# Nanobody variants against a Nitrosocosmicus GIY-YIG nuclease family protein

Target, a GIY-YIG nuclease family protein from Nitrosocosmicus: MAYKIILSSGKEIYLGLEKSVDRITIQNTLPLPPDIKIIYELSPNKSKFLNELKVHLMQMEVSTEIYPSFEKLESINLANFIYFDGFSRNKLIHEIHKLADATDLVFIMWKKFTESHLPSDGQKS

Starting nanobody (VHH), numbered sequentially along the chain: QVQLQESGGGLVQAGGSLRLSCAASGRTSDLNDMGWFRQAPGKEREFVATVELDYDILVYADFVKGRFTLSRDNAKNMVYLQMNSLKPEDTAVYYCGASRDGLIIDPDSDTIYWGQGTQVTVSS

Predicted complex (target, then binder):
Amino acid sequence: MAYKIILSSGKEIYLGLEKSVDRITIQNTLPLPPDIKIIYELSPNKSKFLNELKVHLMQMEVSTEIYPSFEKLESINLANFIYFDGFSRNKLIHEIHKLADATDLVFIMWKKFTESHLPSDGQKS
Amino acid sequence: QVQLQESGGGLVQAGGSLRLSCAASGRTSDLNDMGWFRQAPGKEREFVATVELDYDILVYADFVKGRFTLSRDNAKNMVYLQMNSLKPEDTAVYYCGASRDGLIIDPDSDTIYWGQGTQVTVSS
Repeated sequence: MAYKIILSSGKEIYLGLEKSVDRITIQNTLPLPPDIKIIYELSPNKSKFLNELKVHLMQMEVSTEIYPSFEKLESINLANFIYFDGFSRNKLIHEIHKLADATDLVFIMWKKFTESHLPSDGQKS
Repeated sequence: QVQLQESGGGLVQAGGSLRLSCAASGRTSDLNDMGWFRQAPGKEREFVATVELDYDILVYADFVKGRFTLSRDNAKNMVYLQMNSLKPEDTAVYYCGASRDGLIIDPDSDTIYWGQGTQVTVSS
């Protein structure tokens, strides 16, 4: 069963209840905007970007999956889990906000990545 | 102890709108959640939408799909459910629920304070 969570900031996050394994999943799938996708596909710095992103998300204890592949990146899924025996209201609220912060991190790193690919001499031709 | 009173139900044609209200009274200062559930004839009560009151976190069931909007007025201890694009399958008794234990999405929880319900009927 899935639920849409809307934060006061307007961010949308999805909550899933997996009764067969007694856990709650909190997740957000972030599609690459089309213009950023083009820059990524042409970039010689794909590996550096994704490795840096993965390190930051690992430090936040947020699970990351890319889809469909490193070479053809279309979306990034952020997720965390709460098992029922570790559940509390405080844990749930904390994990929701942590995922929202991870979402902001992804957008910040996308912006930095695109800015590093803007023409350094911009206007010469 | 907390008391909940719903209002705003009625008969509406498909595609129409209704706005439900729920007033909370009694000991309300330590409520964590307020929201809406519904029960159609022959079915079990199901979650519709709730708001977590400390952080303004809104939670919607998947079937809502943007058709319903939950809002609140803290000064009056009120929550509202704006229901748009109503369909015949939305016909049910709508119950206001409140809890002190965190986000309530399971209608079978023993910790939920319930209102008496308000009937919503959507005709084709």

All structures and binding outcomes described here were predicted computationally, and none was measured.

## CDR1 and CDR2 at the target's strands and helix

Mutating binder leucine 58 to proline, in CDR2, made predicted binding much weaker. Leu58 had rested against Ile6, in a target strand, and formed a main-chain hydrogen bond with it. The variant could not be placed reliably. Proline lacks an amide hydrogen and fits poorly within a strand, so it probably disrupted this backbone pairing.

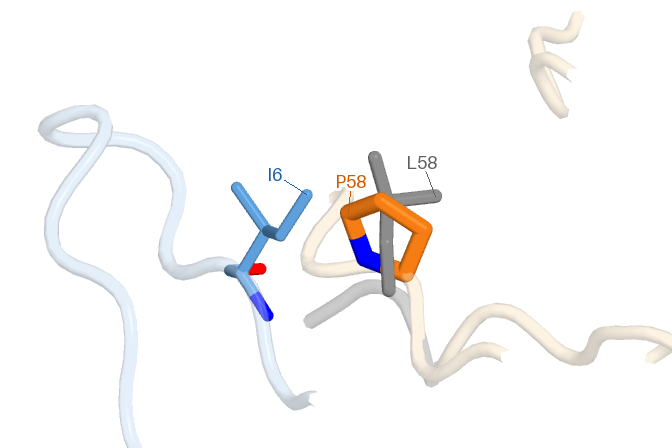
Leucine 58 to proline near target Ile6, with the variant laid onto the parent's pose (old side chain gray, new side chain orange, target residues blue). Here and below, any dashes link polar atoms that lie close in one sampled model; the text follows the consensus of the predictions, so the two can differ.

With leucine 58 changed to phenylalanine instead, predicted affinity was lower. The backbone hydrogen bond to target Ile6 survived, but the side-chain packing did not. Branched leucine apparently fitted against Ile6 better than a flat ring.

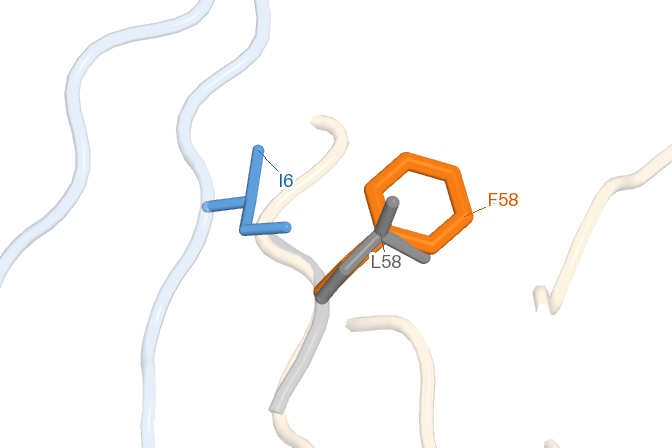
Leucine 58 to phenylalanine, shown with target Ile6.

Changing asparagine 32 to glycine, in CDR1, left predicted binding essentially unchanged. Asn32 had lain against Arg89 of the target helix, which glycine only grazed. That packing seemed to contribute little in this parent, and Asn32 was retained.

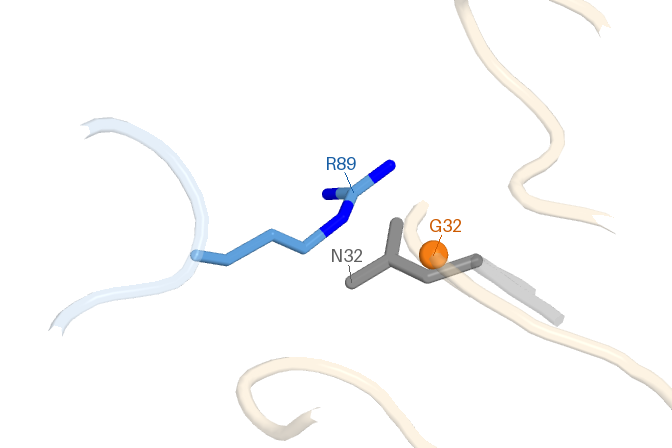
Asparagine 32 to glycine, shown with target Arg89.

The CDR2 mutation isoleucine 57 to tyrosine was predicted to impair binding. Ile57 had bridged target Leu7 in the strand and Ile93 in the helix, whereas the variant had no dependable pose. A long ring with a polar tip may have been hard to accommodate between these aliphatic side chains.

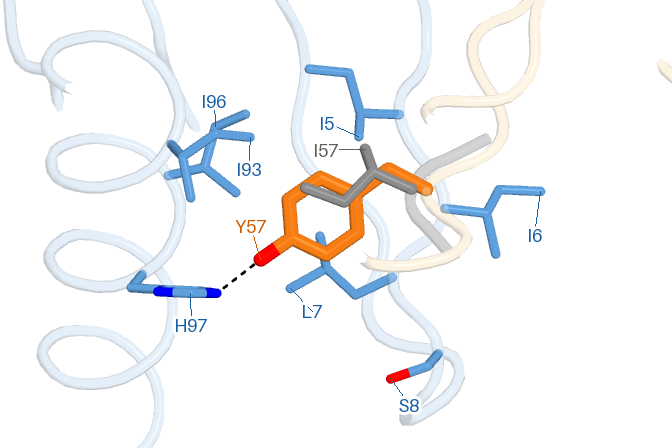
Isoleucine 57 to tyrosine among target residues including Leu7, Ile93, Ile96 and His97.

Predicted affinity was far lower when glutamate 52, also in CDR2, was mutated to lysine. Glu52 had formed a salt bridge with target Arg89 and packed against both that residue and Ile93. The variant's placement was uncertain, but setting a positive charge beside the arginine most likely turned attraction into repulsion.

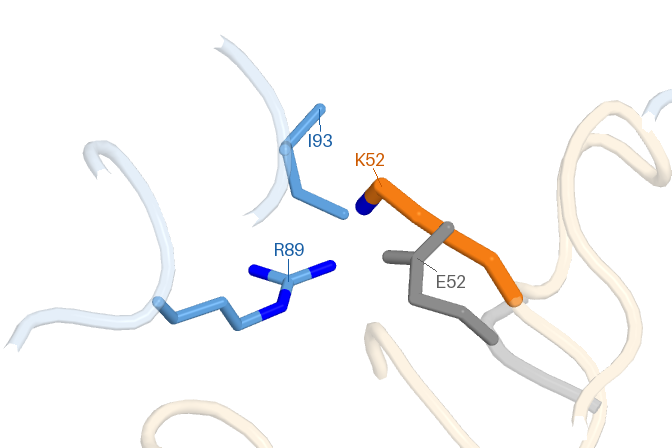
Glutamate 52 to lysine, shown with target Arg89 and Ile93.

A variant combining glutamate 52 to lysine, aspartate 54 to glutamine and leucine 103 to phenylalanine was likewise predicted to bind much more weakly. In the parent, Glu52 and Asp54 both paired with the charge of target Arg89, while Leu103 in CDR3 contacted target Leu92. No reliable pose emerged. Because Lys52 had caused a large loss by itself, the result said little about the other two mutations.

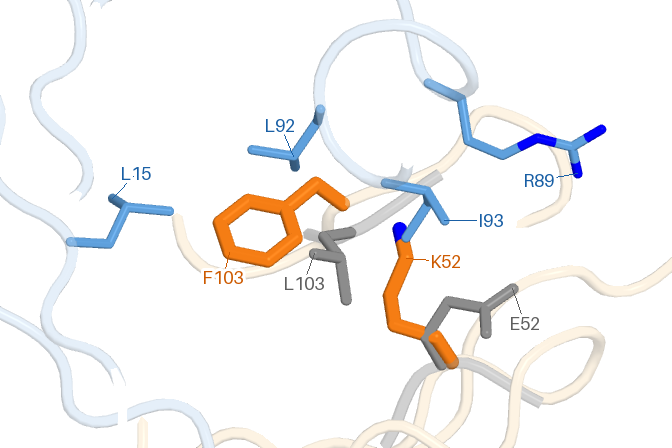
Leucine 103 to phenylalanine and glutamate 52 to lysine, shown with target Leu15, Arg89, Leu92 and Ile93.

Together, aspartate 33 to tyrosine, glutamate 52 to aspartate and aspartate 106 to glycine were predicted to improve binding, and this variant became the parent. Asp33 in CDR1 had made no consistent contact, but Tyr33 lay against target Arg89, an arrangement that aromatic rings often favor. The shorter Asp52 kept the salt bridge while giving up the glutamate's packing. Gly106 in CDR3 brushed target Phe87, where the aspartate had made no lasting contact.

The neighboring binder residues also adjusted. Asn32 gained a hydrogen bond to target Arg89, Tyr55 exchanged target His97 for Arg89, Leu103 reached target Phe87, and Ile57 lost target Leu7. Closer enclosure of the arginine plausibly explained the gain, although no single mutation could be credited.

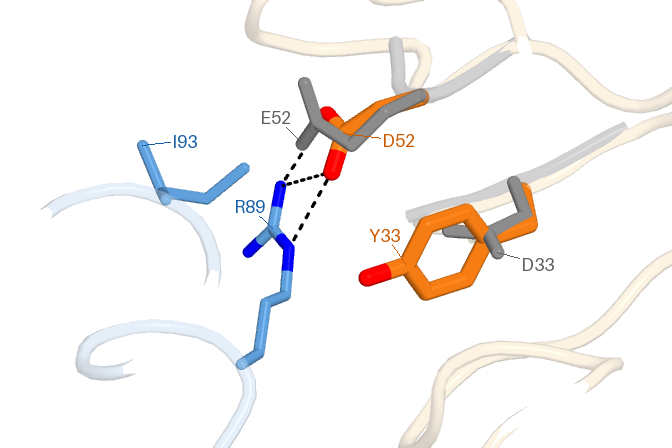
Glutamate 52 to aspartate and aspartate 33 to tyrosine, shown with target Arg89 and Ile93.

## CDR3 and the target's nonpolar surface

Isoleucine 105 to leucine, in CDR3, had no clear effect on predicted affinity and was not carried forward. Ile105 had packed against target Tyr3, whereas the leucine met Leu15, another strand residue of the target. One nonpolar contact appeared to substitute for the other.

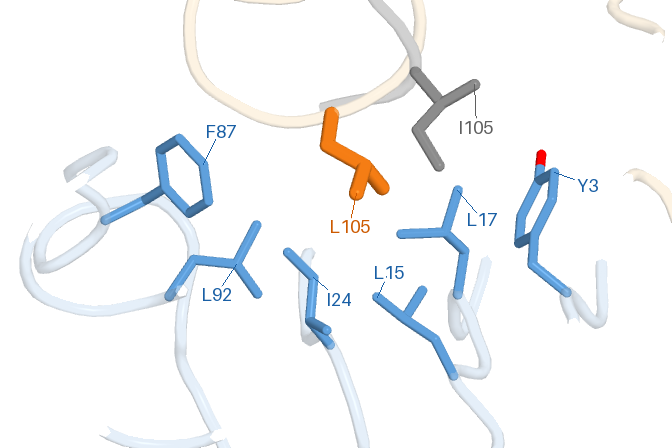
Isoleucine 105 to leucine among target residues including Tyr3, Leu15, Phe87 and Leu92.

Predicted binding was also about the same after mutation of proline 107 to arginine. Pro107 had rested on Phe84 and Phe87 in a target loop. The arginine only skimmed Phe87, and binder Leu103 lost its contact with target Leu92. The contacts did not explain why these losses were tolerated, and the parent kept its proline.

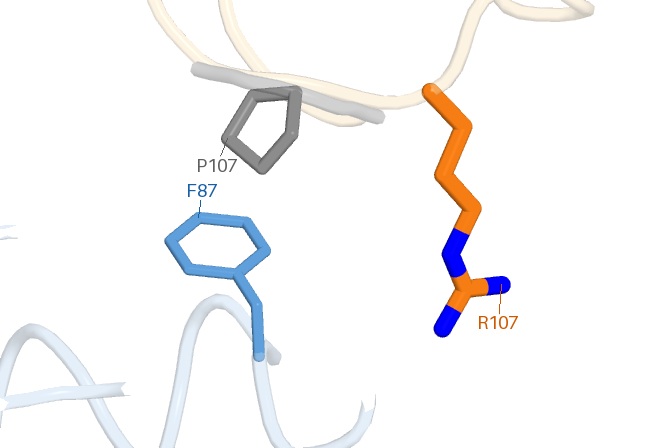
Proline 107 to arginine near target Phe87, with the parent laid onto the variant's pose.

## The loops facing target Arg89, Phe87 and Leu92

Replacing aspartate 52 with alanine was predicted to impair binding severely. Alanine made no stable contact, so this position's salt bridge to target Arg89 disappeared. The Asn32 hydrogen bond to Arg89 and the packing of Pro107 on target Phe87 went with it. Binder Tyr55 and Ile57 regained target His97 and Leu7, respectively, without making up the deficit. Since alanine introduced no repulsion, the result suggested that the carboxylate itself was needed.

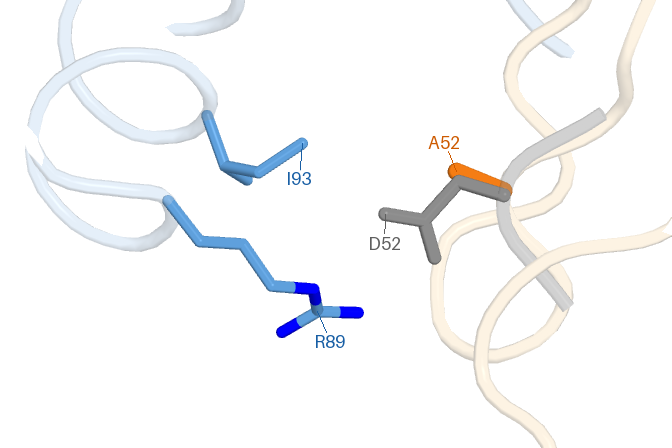
Aspartate 52 to alanine, shown with target Arg89 and Ile93.

The combination of tyrosine 33 to aspartate, leucine 58 to histidine and leucine 103 to tyrosine gave a predicted affinity similar to the parent's and was not adopted. Asp33 lost the ring's contact with target Arg89, and His58 kept the backbone hydrogen bond to target Ile6 without the leucine's packing. Meanwhile, Tyr103 added Arg89 to the existing contacts with target Phe87 and Leu92, and binder Ile57 recovered target Leu7. Gains and losses may have canceled, but they could not be separated.

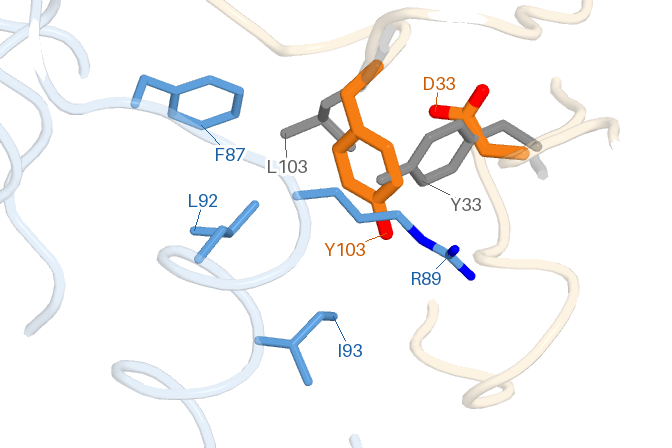
Leucine 103 to tyrosine and tyrosine 33 to aspartate, shown with target Phe87, Arg89, Leu92 and Ile93.

Mutating aspartate 108 to tyrosine, in CDR3, made no appreciable difference to predicted binding, so Asp108 stayed. The aspartate had touched target Phe87, but the tyrosine found no steady partner, and binder Leu103 lost both Phe87 and Leu92. Why this cost so little was not evident from the contacts.

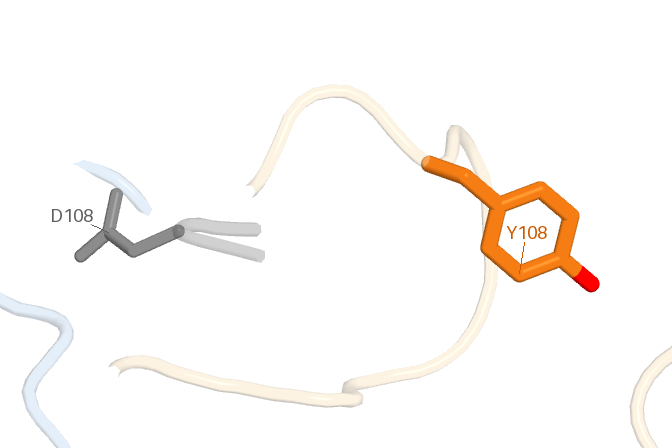
Aspartate 108 to tyrosine, with the parent laid onto the variant's pose and no target residue near enough to draw.

Isoleucine 105 to glutamine weakened predicted binding. The glutamine gave up the packing on target Tyr3 and made only a glancing contact with Phe87. Elsewhere in CDR3, Leu103 lost target Phe87 and Leu92, and Pro107 lost target Phe84. Given that leucine had been tolerated here, a polar amide was probably a poor match for this nonpolar surface.

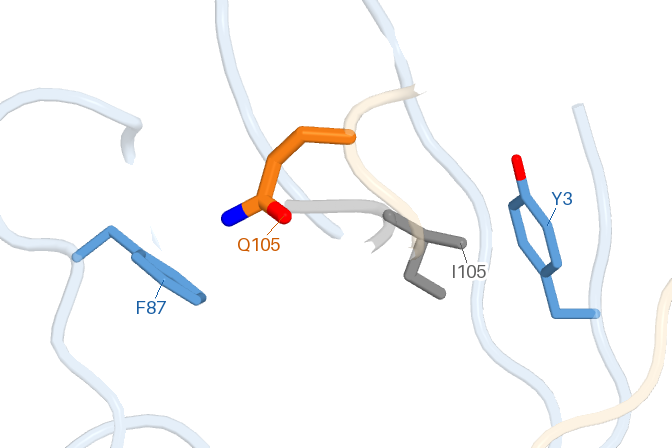
Isoleucine 105 to glutamine, shown with target Tyr3 and Phe87.

When leucine 103 was mutated to phenylalanine alone, predicted affinity was higher, and the variant became the new parent. The ring preserved the leucine's contacts with target Phe87 and Leu92 and extended to Leu15, presumably filling more of the hydrophobic space where the target's strand, loop and helix met. Any such benefit had been hidden in the earlier variant that also carried Lys52.

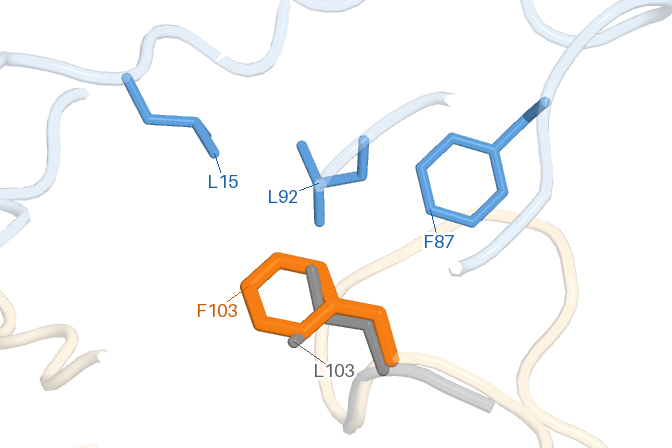
Leucine 103 to phenylalanine, shown with target Leu15, Phe87 and Leu92.

Predicted binding was weaker with tyrosine 33 changed to proline. Pro33 did not maintain the contact with target Arg89, the adjacent Asn32 lost both its hydrogen bond and its packing there, and Pro107 lost target Phe84. New contacts along the target strand, from Ile57 to Leu7, Val59 to Ile5 and Asp62 to Ala2, did not compensate. Removal of the ring, altered CDR1 geometry or both could have been responsible.

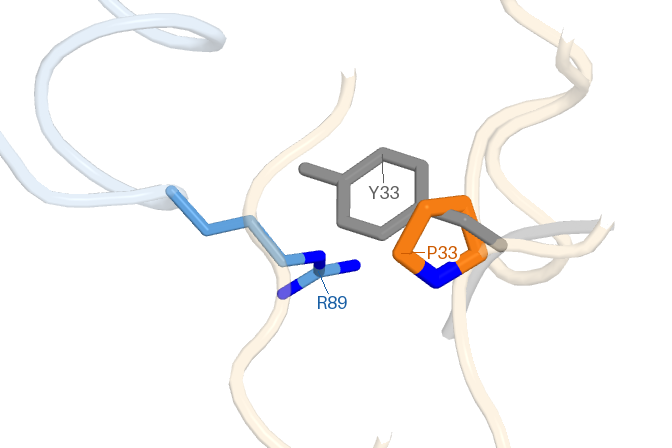
Tyrosine 33 to proline, shown with target Arg89.

A variant carrying aspartate 54 to asparagine, tyrosine 55 to phenylalanine and phenylalanine 103 to leucine had a much lower predicted affinity. Neutral Asn54 lost the salt bridge and scarcely reached target Arg89, whereas Phe55 packed on Arg89 and Ile93 as the tyrosine had. Leu103 retained target Phe87 but not Leu15 or Leu92. The Asn32 hydrogen bond and the Pro107 contacts with the target loop also vanished. Reverting position 103 undid an earlier gain, and the missing charge at 54 likely deepened the loss, though that mutation was never tested alone.

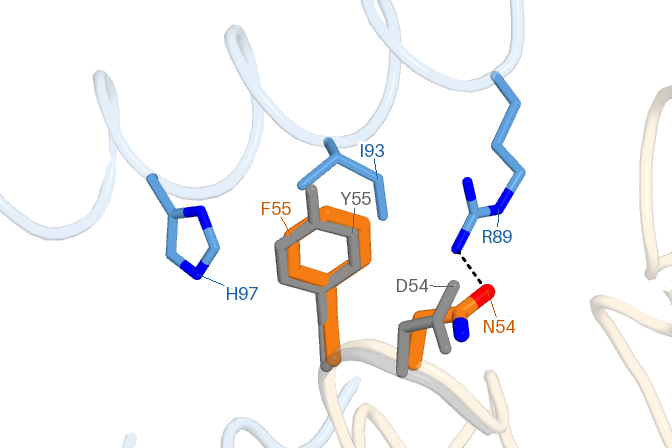
Tyrosine 55 to phenylalanine and aspartate 54 to asparagine, shown with target Arg89, Ile93 and His97.

Tyrosine 33 to glycine was predicted to impair binding. Without a side chain, the position no longer engaged target Arg89, and Asn32 again lost its hydrogen bond. Binder Phe103 traded target Leu15 and Phe87 for Ile93, while Asp56 gained a backbone hydrogen bond to target Ser8. As glycine and proline had similar effects, the tyrosine probably helped organize the contacts around Arg89. Its loss had been tolerated only in the variant with Asp33, where Tyr103 also reached the arginine.

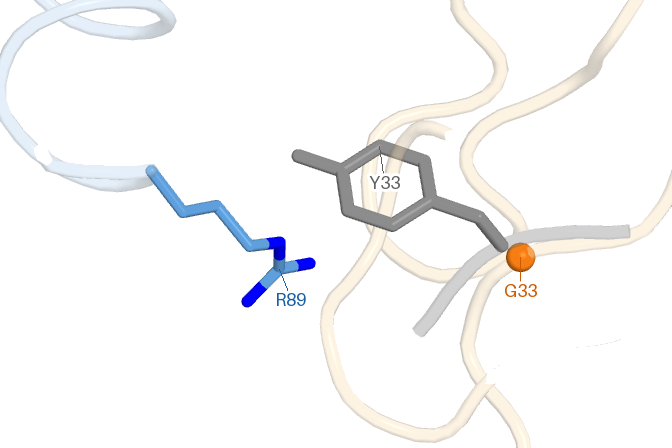
Tyrosine 33 to glycine, shown with target Arg89.

## CDR3 at target Tyr3

Isoleucine 105 to leucine, introduced this time into the parent containing Phe103, made predicted binding stronger and was kept. Leu105 packed on target Tyr3 just as the isoleucine had, so the contacts did not account for the gain. The same mutation had been neutral alongside Leu103, when it contacted target Leu15 instead. With Phe103 now occupying that surface, leucine's different branching may have given a better fit against Tyr3.

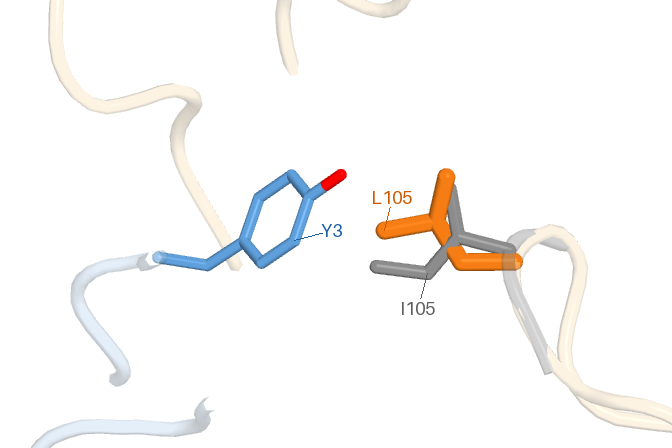
Isoleucine 105 to leucine in the Phe103 parent, shown with target Tyr3.

## The complete interface

This last variant was the best overall, with a confidently modelled interface and much stronger predicted binding than the starting nanobody. It carried five mutations: aspartate 33 to tyrosine, glutamate 52 to aspartate, leucine 103 to phenylalanine, isoleucine 105 to leucine and aspartate 106 to glycine.

Final nanobody: QVQLQESGGGLVQAGGSLRLSCAASGRTSDLNYMGWFRQAPGKEREFVATVDLDYDILVYADFVKGRFTLSRDNAKNMVYLQMNSLKPEDTAVYYCGASRDGFILGPDSDTIYWGQGTQVTVSS

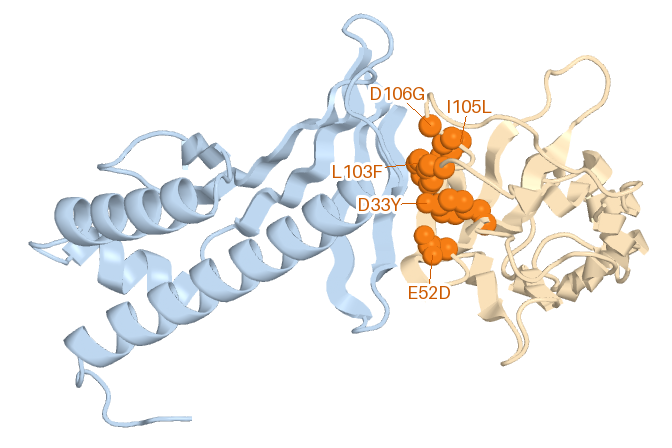
The final complex, with the target in pale blue, the binder in pale orange and the side chains that differ from the start as orange spheres.

At the target helix, the predictions favored surrounding Arg89 with acidic and aromatic side chains. A carboxylate at binder position 52 had the clearest support, with less direct evidence for the one at 54. Tyr33 and Tyr55 packed against the arginine, and Asn32 hydrogen-bonded to it. Beside them, aliphatic Ile57 covered target Ile93 and Ile96.

Along the target strand, the predictions favored backbone pairing of binder Leu58 with Ile6 and Tyr60 with Lys4, with leucine at 58 adding side-chain packing. The target's nonpolar surface was best matched by phenylalanine at 103, against Leu15, Phe87 and Leu92, combined with leucine at 105, which joined binder Phe47 and Val59 on target Tyr3. Binder positions 107 and 108 touched the target loop but tolerated the substitutions tried.

The predictions disfavored a positive or missing charge at binder position 52, proline or phenylalanine at 58, tyrosine at 57, glycine or proline at 33, and polar glutamine at 105.